# Nanobody variants against a Calditrichota MarR regulator

The target is a MarR family transcriptional regulator from Calditrichota.

Target sequence: MAEKDLKDLADLKAIFRLSSTKSPSEVTLRSAEWAIITQIDGHKSIGDVAEILALSTDEAINLFNGLFQKGLIEILSVAKEEKKQVPLSFFEKLSEELTKIIGPVAPYLIEDTLWDMEIKKEECDVRKIPEMIEAISEEIPDELKRVQFQKVMLEEMKNLESA

Starting nanobody, numbered sequentially along the chain: QVQLVESGGGLVQTGDSLRLSCAASGRTSSNTMMGWFRQAPGKERELVAAILLIGGGTYYADFAKGRFTISRDNAKNMLYLRMSSLKPEDTAVYYCAADDYSLGTSPDYDFDYWGQGTQVTVSS

In silico complex, binder last:
């Protein structure tokens, strides 16, 4: 049985229905999980439910993922597919920003990191980018510049989701 | 600190109706969910019905659908369970429960307050 982690598919626009084959009453659930259950109507998204219950997006995703893994809810629609491929412009920006910090060795560090992670630029799954940025960041000795690099690249990662 | 006191249980016959009440007192402003649970001898406690206090979303266990109705009177801080078409298998101790969101900001919060329970016995 293949189970998908909602974090890999997470979109606050995902909409669920209650399972037709497994009832929530067949398992022991916490009150937070029952709160989610009372809001599942085939129309509200994860984001809608999070707003109603005053949950952060991470809290809501975690609760939905738990219910999904227990087989109690099923995806009815997916508002947005996760991007499978990172544009080459992202890697150009990465090289530019890293070069400002560590100089001309930057392309080699990027290349080594891609090789270690078995990533090809032309086929890079967007889900690999956080790990890649973290690995590169560890090679920046100046803590202030490391944080600045991470901040810039975090913004570029957010642009991948919205652009 | 929320105190829950159930009432309205008793001995009834198959087919009868009964209304359970739960009086909530204390710091009820932090409750977001309330529910009715039941436990028969030798069995695990199970959800009967749950209600979201803001917005009023509800869930009913399969055995309760069409027979039981959960409701809330916010002005009186009362939770009700109206049970109709009662069957011997509904015989159990019924508990009122409430959460306390203020005890944690985590999605792990749970039903922290429970009443002492009220016995419902349905004879054939």
């Amino acid at each position: 049985m293949a189970e998908k982690d909602l974090k890999d598919l997470a979109d606050l626009k995902a909409i669920f229905r209650l399972s037709s084959t497994k009832s929530p009453s067949e398992v022991t659930l916490r009150s937070a999980e029952w709160a989610i259950i009372t809001q599942i109507d085939g129309h509200k998204s994860i984001g809608d439910v999070a707003e109603i219950l005053a949950l952060s997006t991470d809290e809501a995703i975690n609760l939905f993922n738990g219910l999904f893994q227990k087989g109690l809810i099923e995806i009815l629609s997916v508002a947005k597919e996760e991007k499978k491929q990172v544009p080459l412009s992202f890697f150009e920006k990465l090289s530019e920003e890293l070069t400002k910090i560590i100089g001309p060795v930057a392309p080699y560090l990027i290349e080594d990191t891609l090789w270690d992670m078995e990533i090809k630029k032309e086929e890079c799954d967007v889900r690999k980018i956080p790990e890649m940025i973290e690995a590169i960041s560890e090679e920046i000795p100046d803590e202030l510049k490391r944080v600045q690099f991470q901040k810039v690249m975090l913004e570029e990662m957010k642009n991948l989701e919205s652009a | 600190q929320v105190q829950l006191v159930e009432s309205g249980g008793g001995l009834v016959q198959t087919g009868d109706s009964l209304r359970l009440s739960c009086a909530a007192s204390g710091r009820t402003s932090s409750n977001t969910m309330m529910g009715w649970f039941r436990q028969a001898p030798g069995k695990e406690r199970e959800l009967v019905a749950a209600i979201l206090l803001i917005g009023g979303g509800t869930y009913y266990a399969d055995f309760a659908k069409g027979r039981f109705t959960i409701s809330r009177d916010n002005a009186k801080n009362m939770l009700y369970l109206r049970m109709s078409s009662l069957k011997p298998e509904d015989t159990a101790v019924y508990y009122c429960a409430a959460d306390d969101y203020s005890l944690g900001t985590s999605p792990d919060y749970d039903f922290d307050y429970w009443g002492q329970g009220t016995q419902v016995t349905v004879s054939s």

All structures and binding outcomes here are computational predictions from a model that rates each variant's interface, not measurements.

## L52→M/Y101→L

This variant ranks higher than the starting design. In CDR2, leucine 52 lies against target Q39 and L53, while methionine keeps only L53. In CDR3, the tyrosine merely grazes target A54, whereas leucine settles against target S31 and A32, a small helical patch that may suit a compact side chain. Binder N31 also gains a hydrogen bond to the target's L53 backbone. Neither change can be credited alone, and both enter the incumbent.

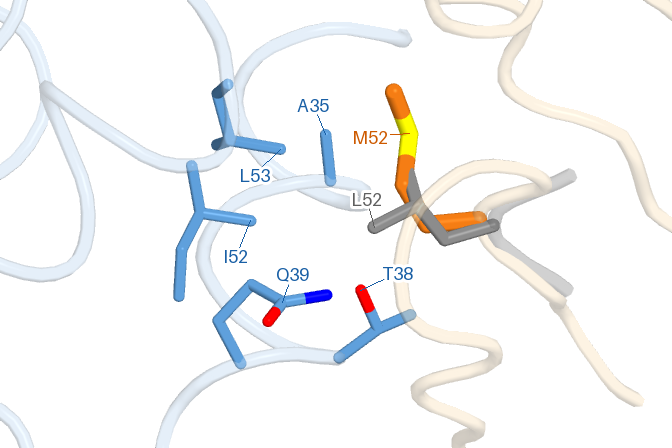
L52→M near target Q39, I52 and L53, with the old side chain gray, the new one orange and the target's residues blue. Only one of the repeated predictions is pictured each time, with dashes for its possible hydrogen bonds; the text counts only contacts that most of the models share.

## Y59→L/P107→E

The pair scores far below the incumbent, and the model cannot place it reliably. Binder Y59 in CDR2 normally covers target L18, P24, W34 and I37 and hydrogen-bonds to target S23. Leucine offers neither the broad ring nor the hydroxyl. Binder P107 hardly meets target R30, but losing proline could loosen CDR3, so either change may be responsible.

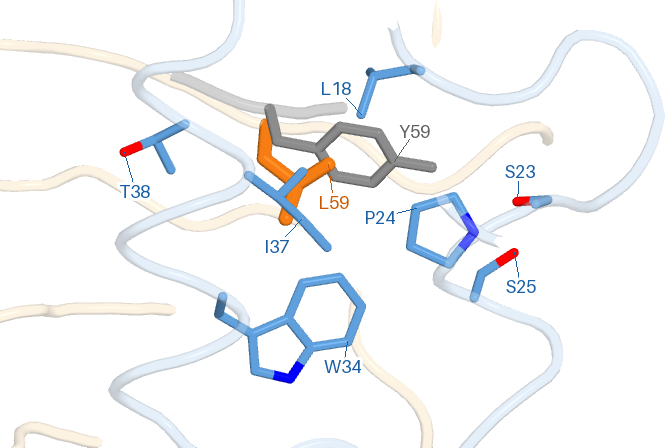
Y59→L among target L18, S23, P24, W34 and I37.

## G57→H/F111→T

Predicted binding drops sharply, with no dependable docked structure. Binder G57 in CDR2 only brushes target T38 and Q39, while F111 in CDR3 rests against target S31 and W34. Threonine is probably too short to replace that ring, though the histidine's effect cannot be separated.

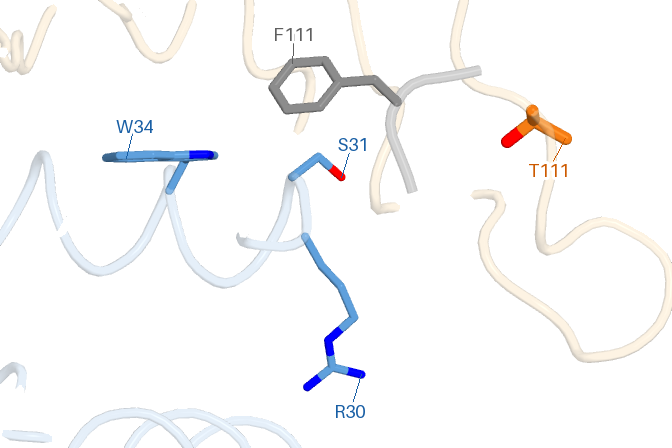
F111→T, overlaid on the incumbent's pose, beside target R30, S31 and W34.

## N31→L/Y59→R

These changes are computed to be highly unfavorable, leaving the binding mode uncertain. Leucine in CDR1 cannot reproduce the side-chain hydrogen bond from binder N31 to the target's L53 backbone. Arginine at 59 would bring a charge into the largely nonpolar patch around target W34. Both are plausible liabilities.

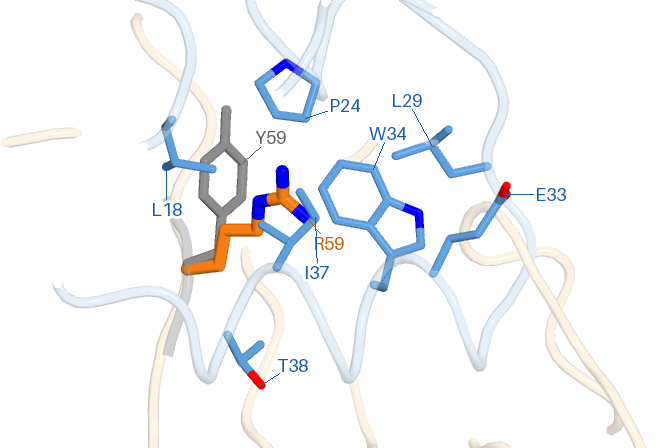
Y59→R, overlaid on the incumbent's pose, near target L18, P24, W34 and I37.

## G55→D/L103→R

The variant scores above the incumbent. Binder G55 in CDR2 has no persistent contact, but aspartate hydrogen-bonds to target Q39, whose amide is a natural partner for a carboxylate. CDR3 position 103 makes no lasting contact with the target with either residue. Elsewhere, binder T105 gains contact with target L63, and binder L101 loses target S31. The new bond is an appealing explanation, though it is not isolated here. Both changes carry forward.

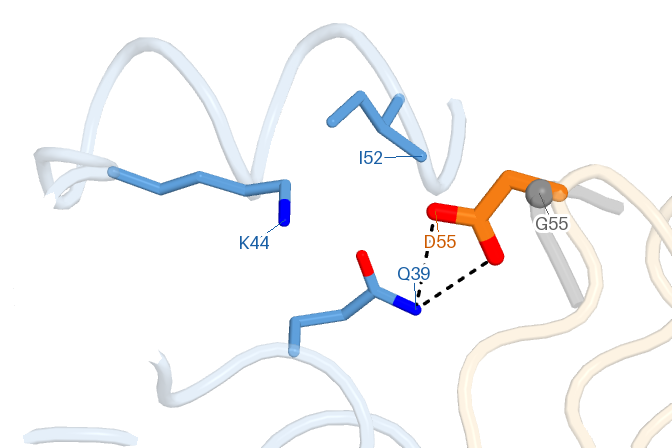
G55→D beside target Q39, K44 and I52.

## L101→N/Y109→D

This combination ranks much lower, and no trustworthy complex emerges. Asparagine puts a polar amide where binder L101 meets the methyl group of target A32. Binder Y109, also in CDR3, only skims target R30 and S31. An aspartate near that arginine might look attractive, but any benefit fails to show in this pairing.

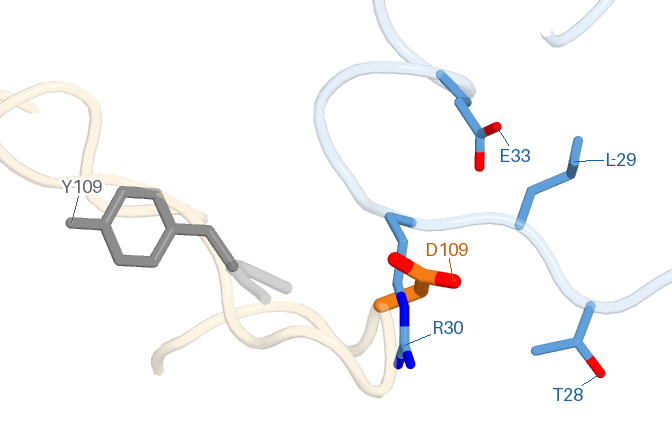
Y109→D, overlaid on the incumbent's pose, near target T28, L29, R30 and E33.

## F111→L

On its own, this change is predicted to diminish binding. Leucine keeps the contact with target S31 but no longer reaches target W34. Binder M33 and L101 pick up target S31 and binder M52 picks up target A35, while M33 loses target T38 and binder T105 loses target L63. Hydrophobicity alone seems insufficient here, and phenylalanine's reach to the tryptophan probably matters.

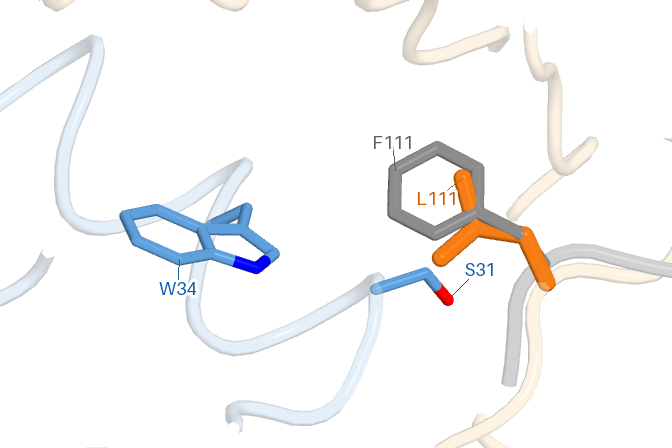
F111→L next to target S31 and W34.

## N31→S

The serine variant falls far below the incumbent, and the model finds no convincing placement. Binder N31 hydrogen-bonds to the target's L53 backbone, and serine, although polar, may be too short to do the same. As a lone change, it shows how sensitive the prediction is to this CDR1 position.

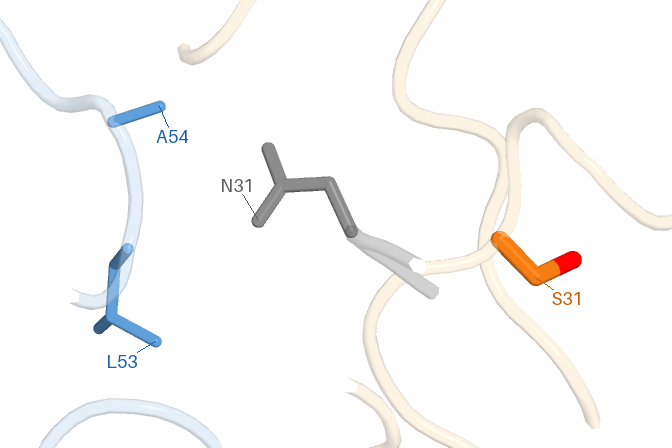
N31→S, overlaid on the incumbent's pose, by target L53 and A54.

## N31→G/F111→Y

Together these are computed to be very unfavorable, with no reliable binding geometry. Glycine removes the binder side chain that bonds to the target's L53 backbone. Tyrosine keeps a ring for target S31 and W34 but adds a hydroxyl that needs room and a partner. Losing N31 could explain the result alone, so this says little about tyrosine.

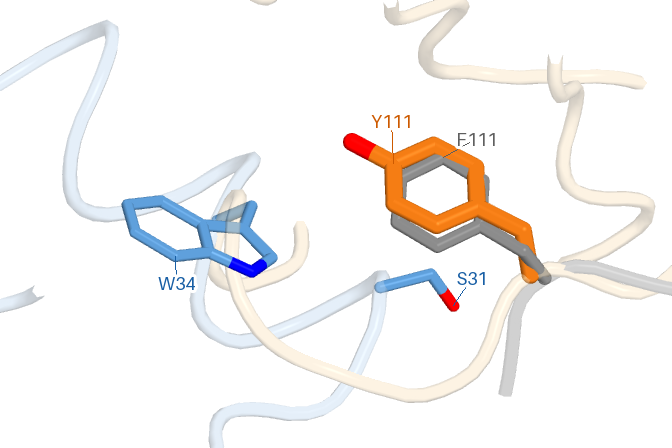
F111→Y, overlaid on the incumbent's pose, beside target S31 and W34.

## L101→M/F111→A

This variant also ranks far lower, and its docking is unresolved. Methionine could plausibly preserve binder L101's nonpolar contact with target A32, but alanine removes the whole ring that meets target S31 and W34. Given the leucine result at 111, alanine is the likelier culprit.

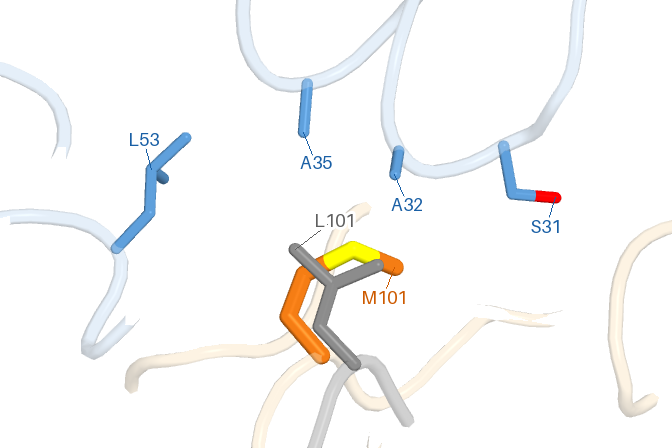
L101→M near target S31, A32, A35 and L53.

## M33→D/D99→N

The model predicts much weaker binding and settles on no credible complex. Binder M33 in CDR1 lies across target W34, A35 and T38, where aspartate would probably bury a charge. Binder D99 in CDR3 touches and hydrogen-bonds to target S31, and asparagine keeps its shape while removing its charge. The first change looks harsher, but neither is tested alone.

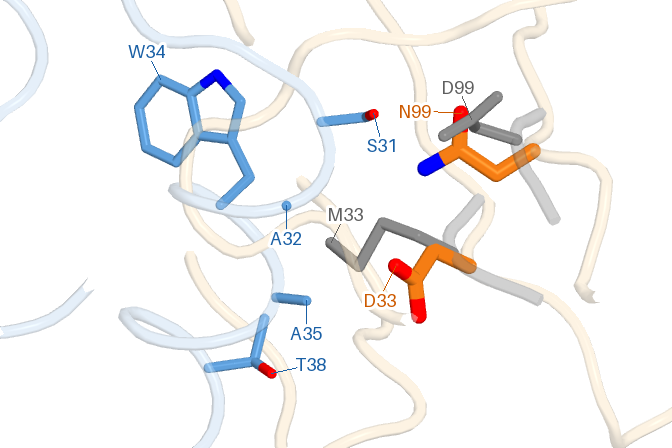
M33→D/D99→N, overlaid on the incumbent's pose, facing target S31, W34, A35 and T38.

## D55→G/G57→N

The pair scores about level with the incumbent, which stays in place. Binder position 55 gives up its hydrogen bond to target Q39, while N57 makes one to the same residue and leans on target T38. Binder M33 loses target T38, and binder T105 loses target L63. The swap suggests that either CDR2 position can supply a polar partner for Q39.

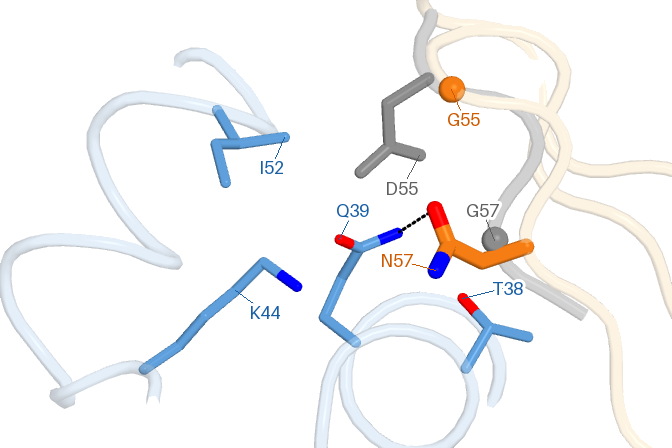
D55→G/G57→N around target T38, Q39, K44 and I52.

## M52→F

Phenylalanine here ranks lower than methionine. The ring keeps target L53 and adds target I52, and the backbone of binder Y109 gains hydrogen bonds to target S31 and A32. However, binder T105 loses its contacts with target A32 and L63 and its hydrogen bond to target E59. The bulkier group may shift the nanobody enough to cost CDR3 more than it gains.

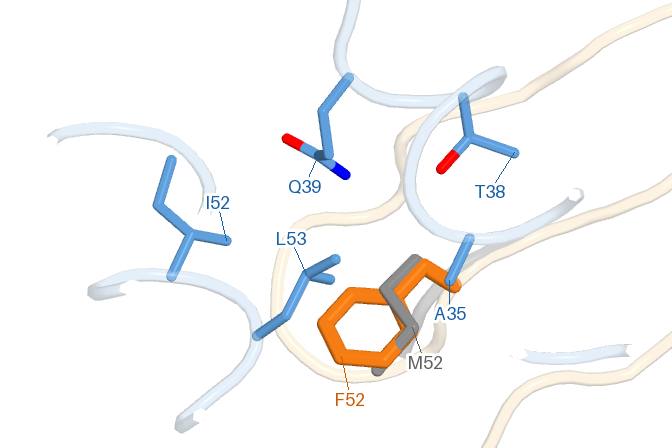
M52→F beside target A35, Q39, I52 and L53.

## Y109→R

This change is predicted to boost binding, and it joins the incumbent. Arginine, like the tyrosine before it, makes only glancing contact with target R30 and S31. The contacts do not explain the gain.

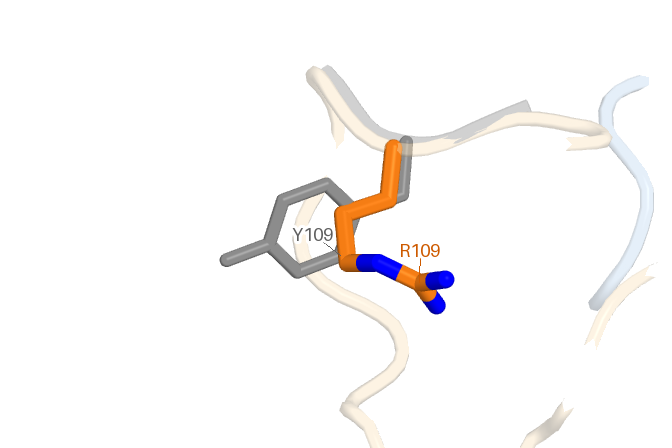
Y109→R, with no target residue close enough to be drawn.

## D110→Y

The tyrosine variant scores below the incumbent. Binder D110 in CDR3 sits against target R30 and hydrogen-bonds to the target's S31 backbone. Tyrosine spreads over target T28, L29 and R30, and binder I54 gains contact with target I52, but the hydrogen bond disappears. That bond, with a negative charge beside the arginine, appears to be worth more than the added surface.

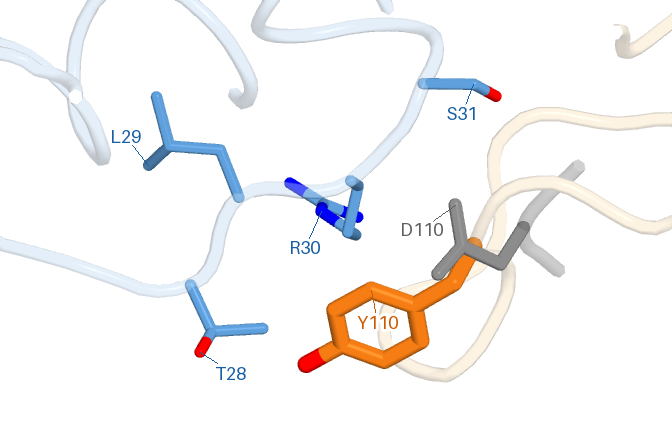
D110→Y along target T28, L29, R30 and S31.

## N31→Y/G104→D

These changes are predicted to diminish binding greatly. Binder Y31 lies against target L53 and A54 but loses the asparagine's hydrogen bond. CDR3 position 104 has no lasting contact either way, though replacing glycine could reshape the loop. Binder T105 loses target A32 and its backbone bond to target R30, and binder D110 loses its bond to target S31. A new backbone bond from binder R109 to target S31 evidently does not compensate.

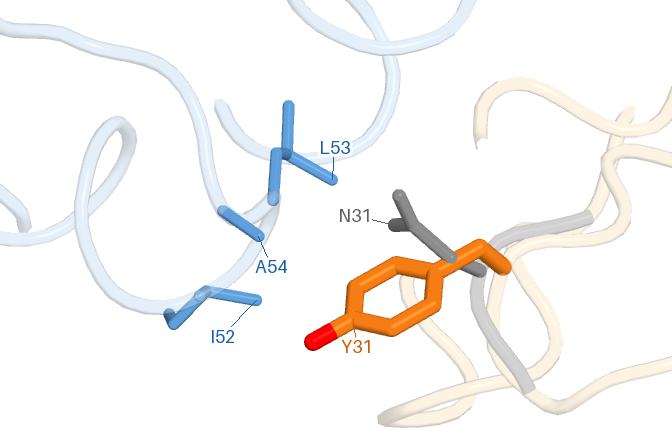
N31→Y next to target I52, L53 and A54.

## What the predictions favor for this target

The best design carries L52→M/G55→D/Y101→L/L103→R/Y109→R. It ranks far higher than the start, and its modelled interface is confident.

Final sequence: QVQLVESGGGLVQTGDSLRLSCAASGRTSSNTMMGWFRQAPGKERELVAAIMLIDGGTYYADFAKGRFTISRDNAKNMLYLRMSSLKPEDTAVYYCAADDLSRGTSPDRDFDYWGQGTQVTVSS

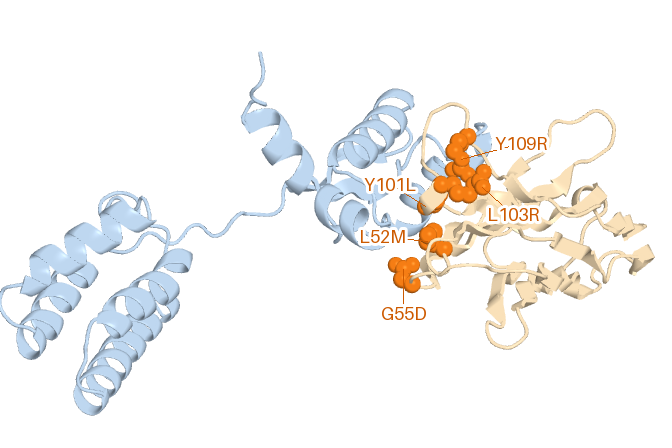
The whole final complex, with the target pale blue, the binder pale orange and the side chains that differ from the start as orange spheres.

The predictions favor a nonpolar surround for target W34, supplied by binder M33, framework L47, Y59 and F111. Phenylalanine is preferred over leucine at 111. Y59 also covers target L18, P24 and I37, and both it and framework D62 hydrogen-bond to target S23 and S25. Nearby, binder M52 against target L53 and binder L101 against target A32 suggest that medium-sized hydrophobic side chains suit those spots.

Around this core, the model favors well-placed polar groups. Binder N31 bonds to the target's L53 backbone, and every variant that replaces it ranks far lower. Binder D99 and D110 hold target S31, with D110 also beside target R30. Binder T105 bonds to target E59 and touches A32 and L63, while the T105 and S106 backbones bond to target R30. Target Q39 accepts either binder D55 or N57 as a partner. Arginine is favored over tyrosine at binder 109, without an evident contact to explain it.

The main things to avoid are replacing binder N31, shrinking F111, and swapping in aromatic bulk at binder 52 or 110, where added contact comes with lost hydrogen bonds. Losing Y59 or putting a charge against target W34 also looks risky, though that evidence comes only from paired changes.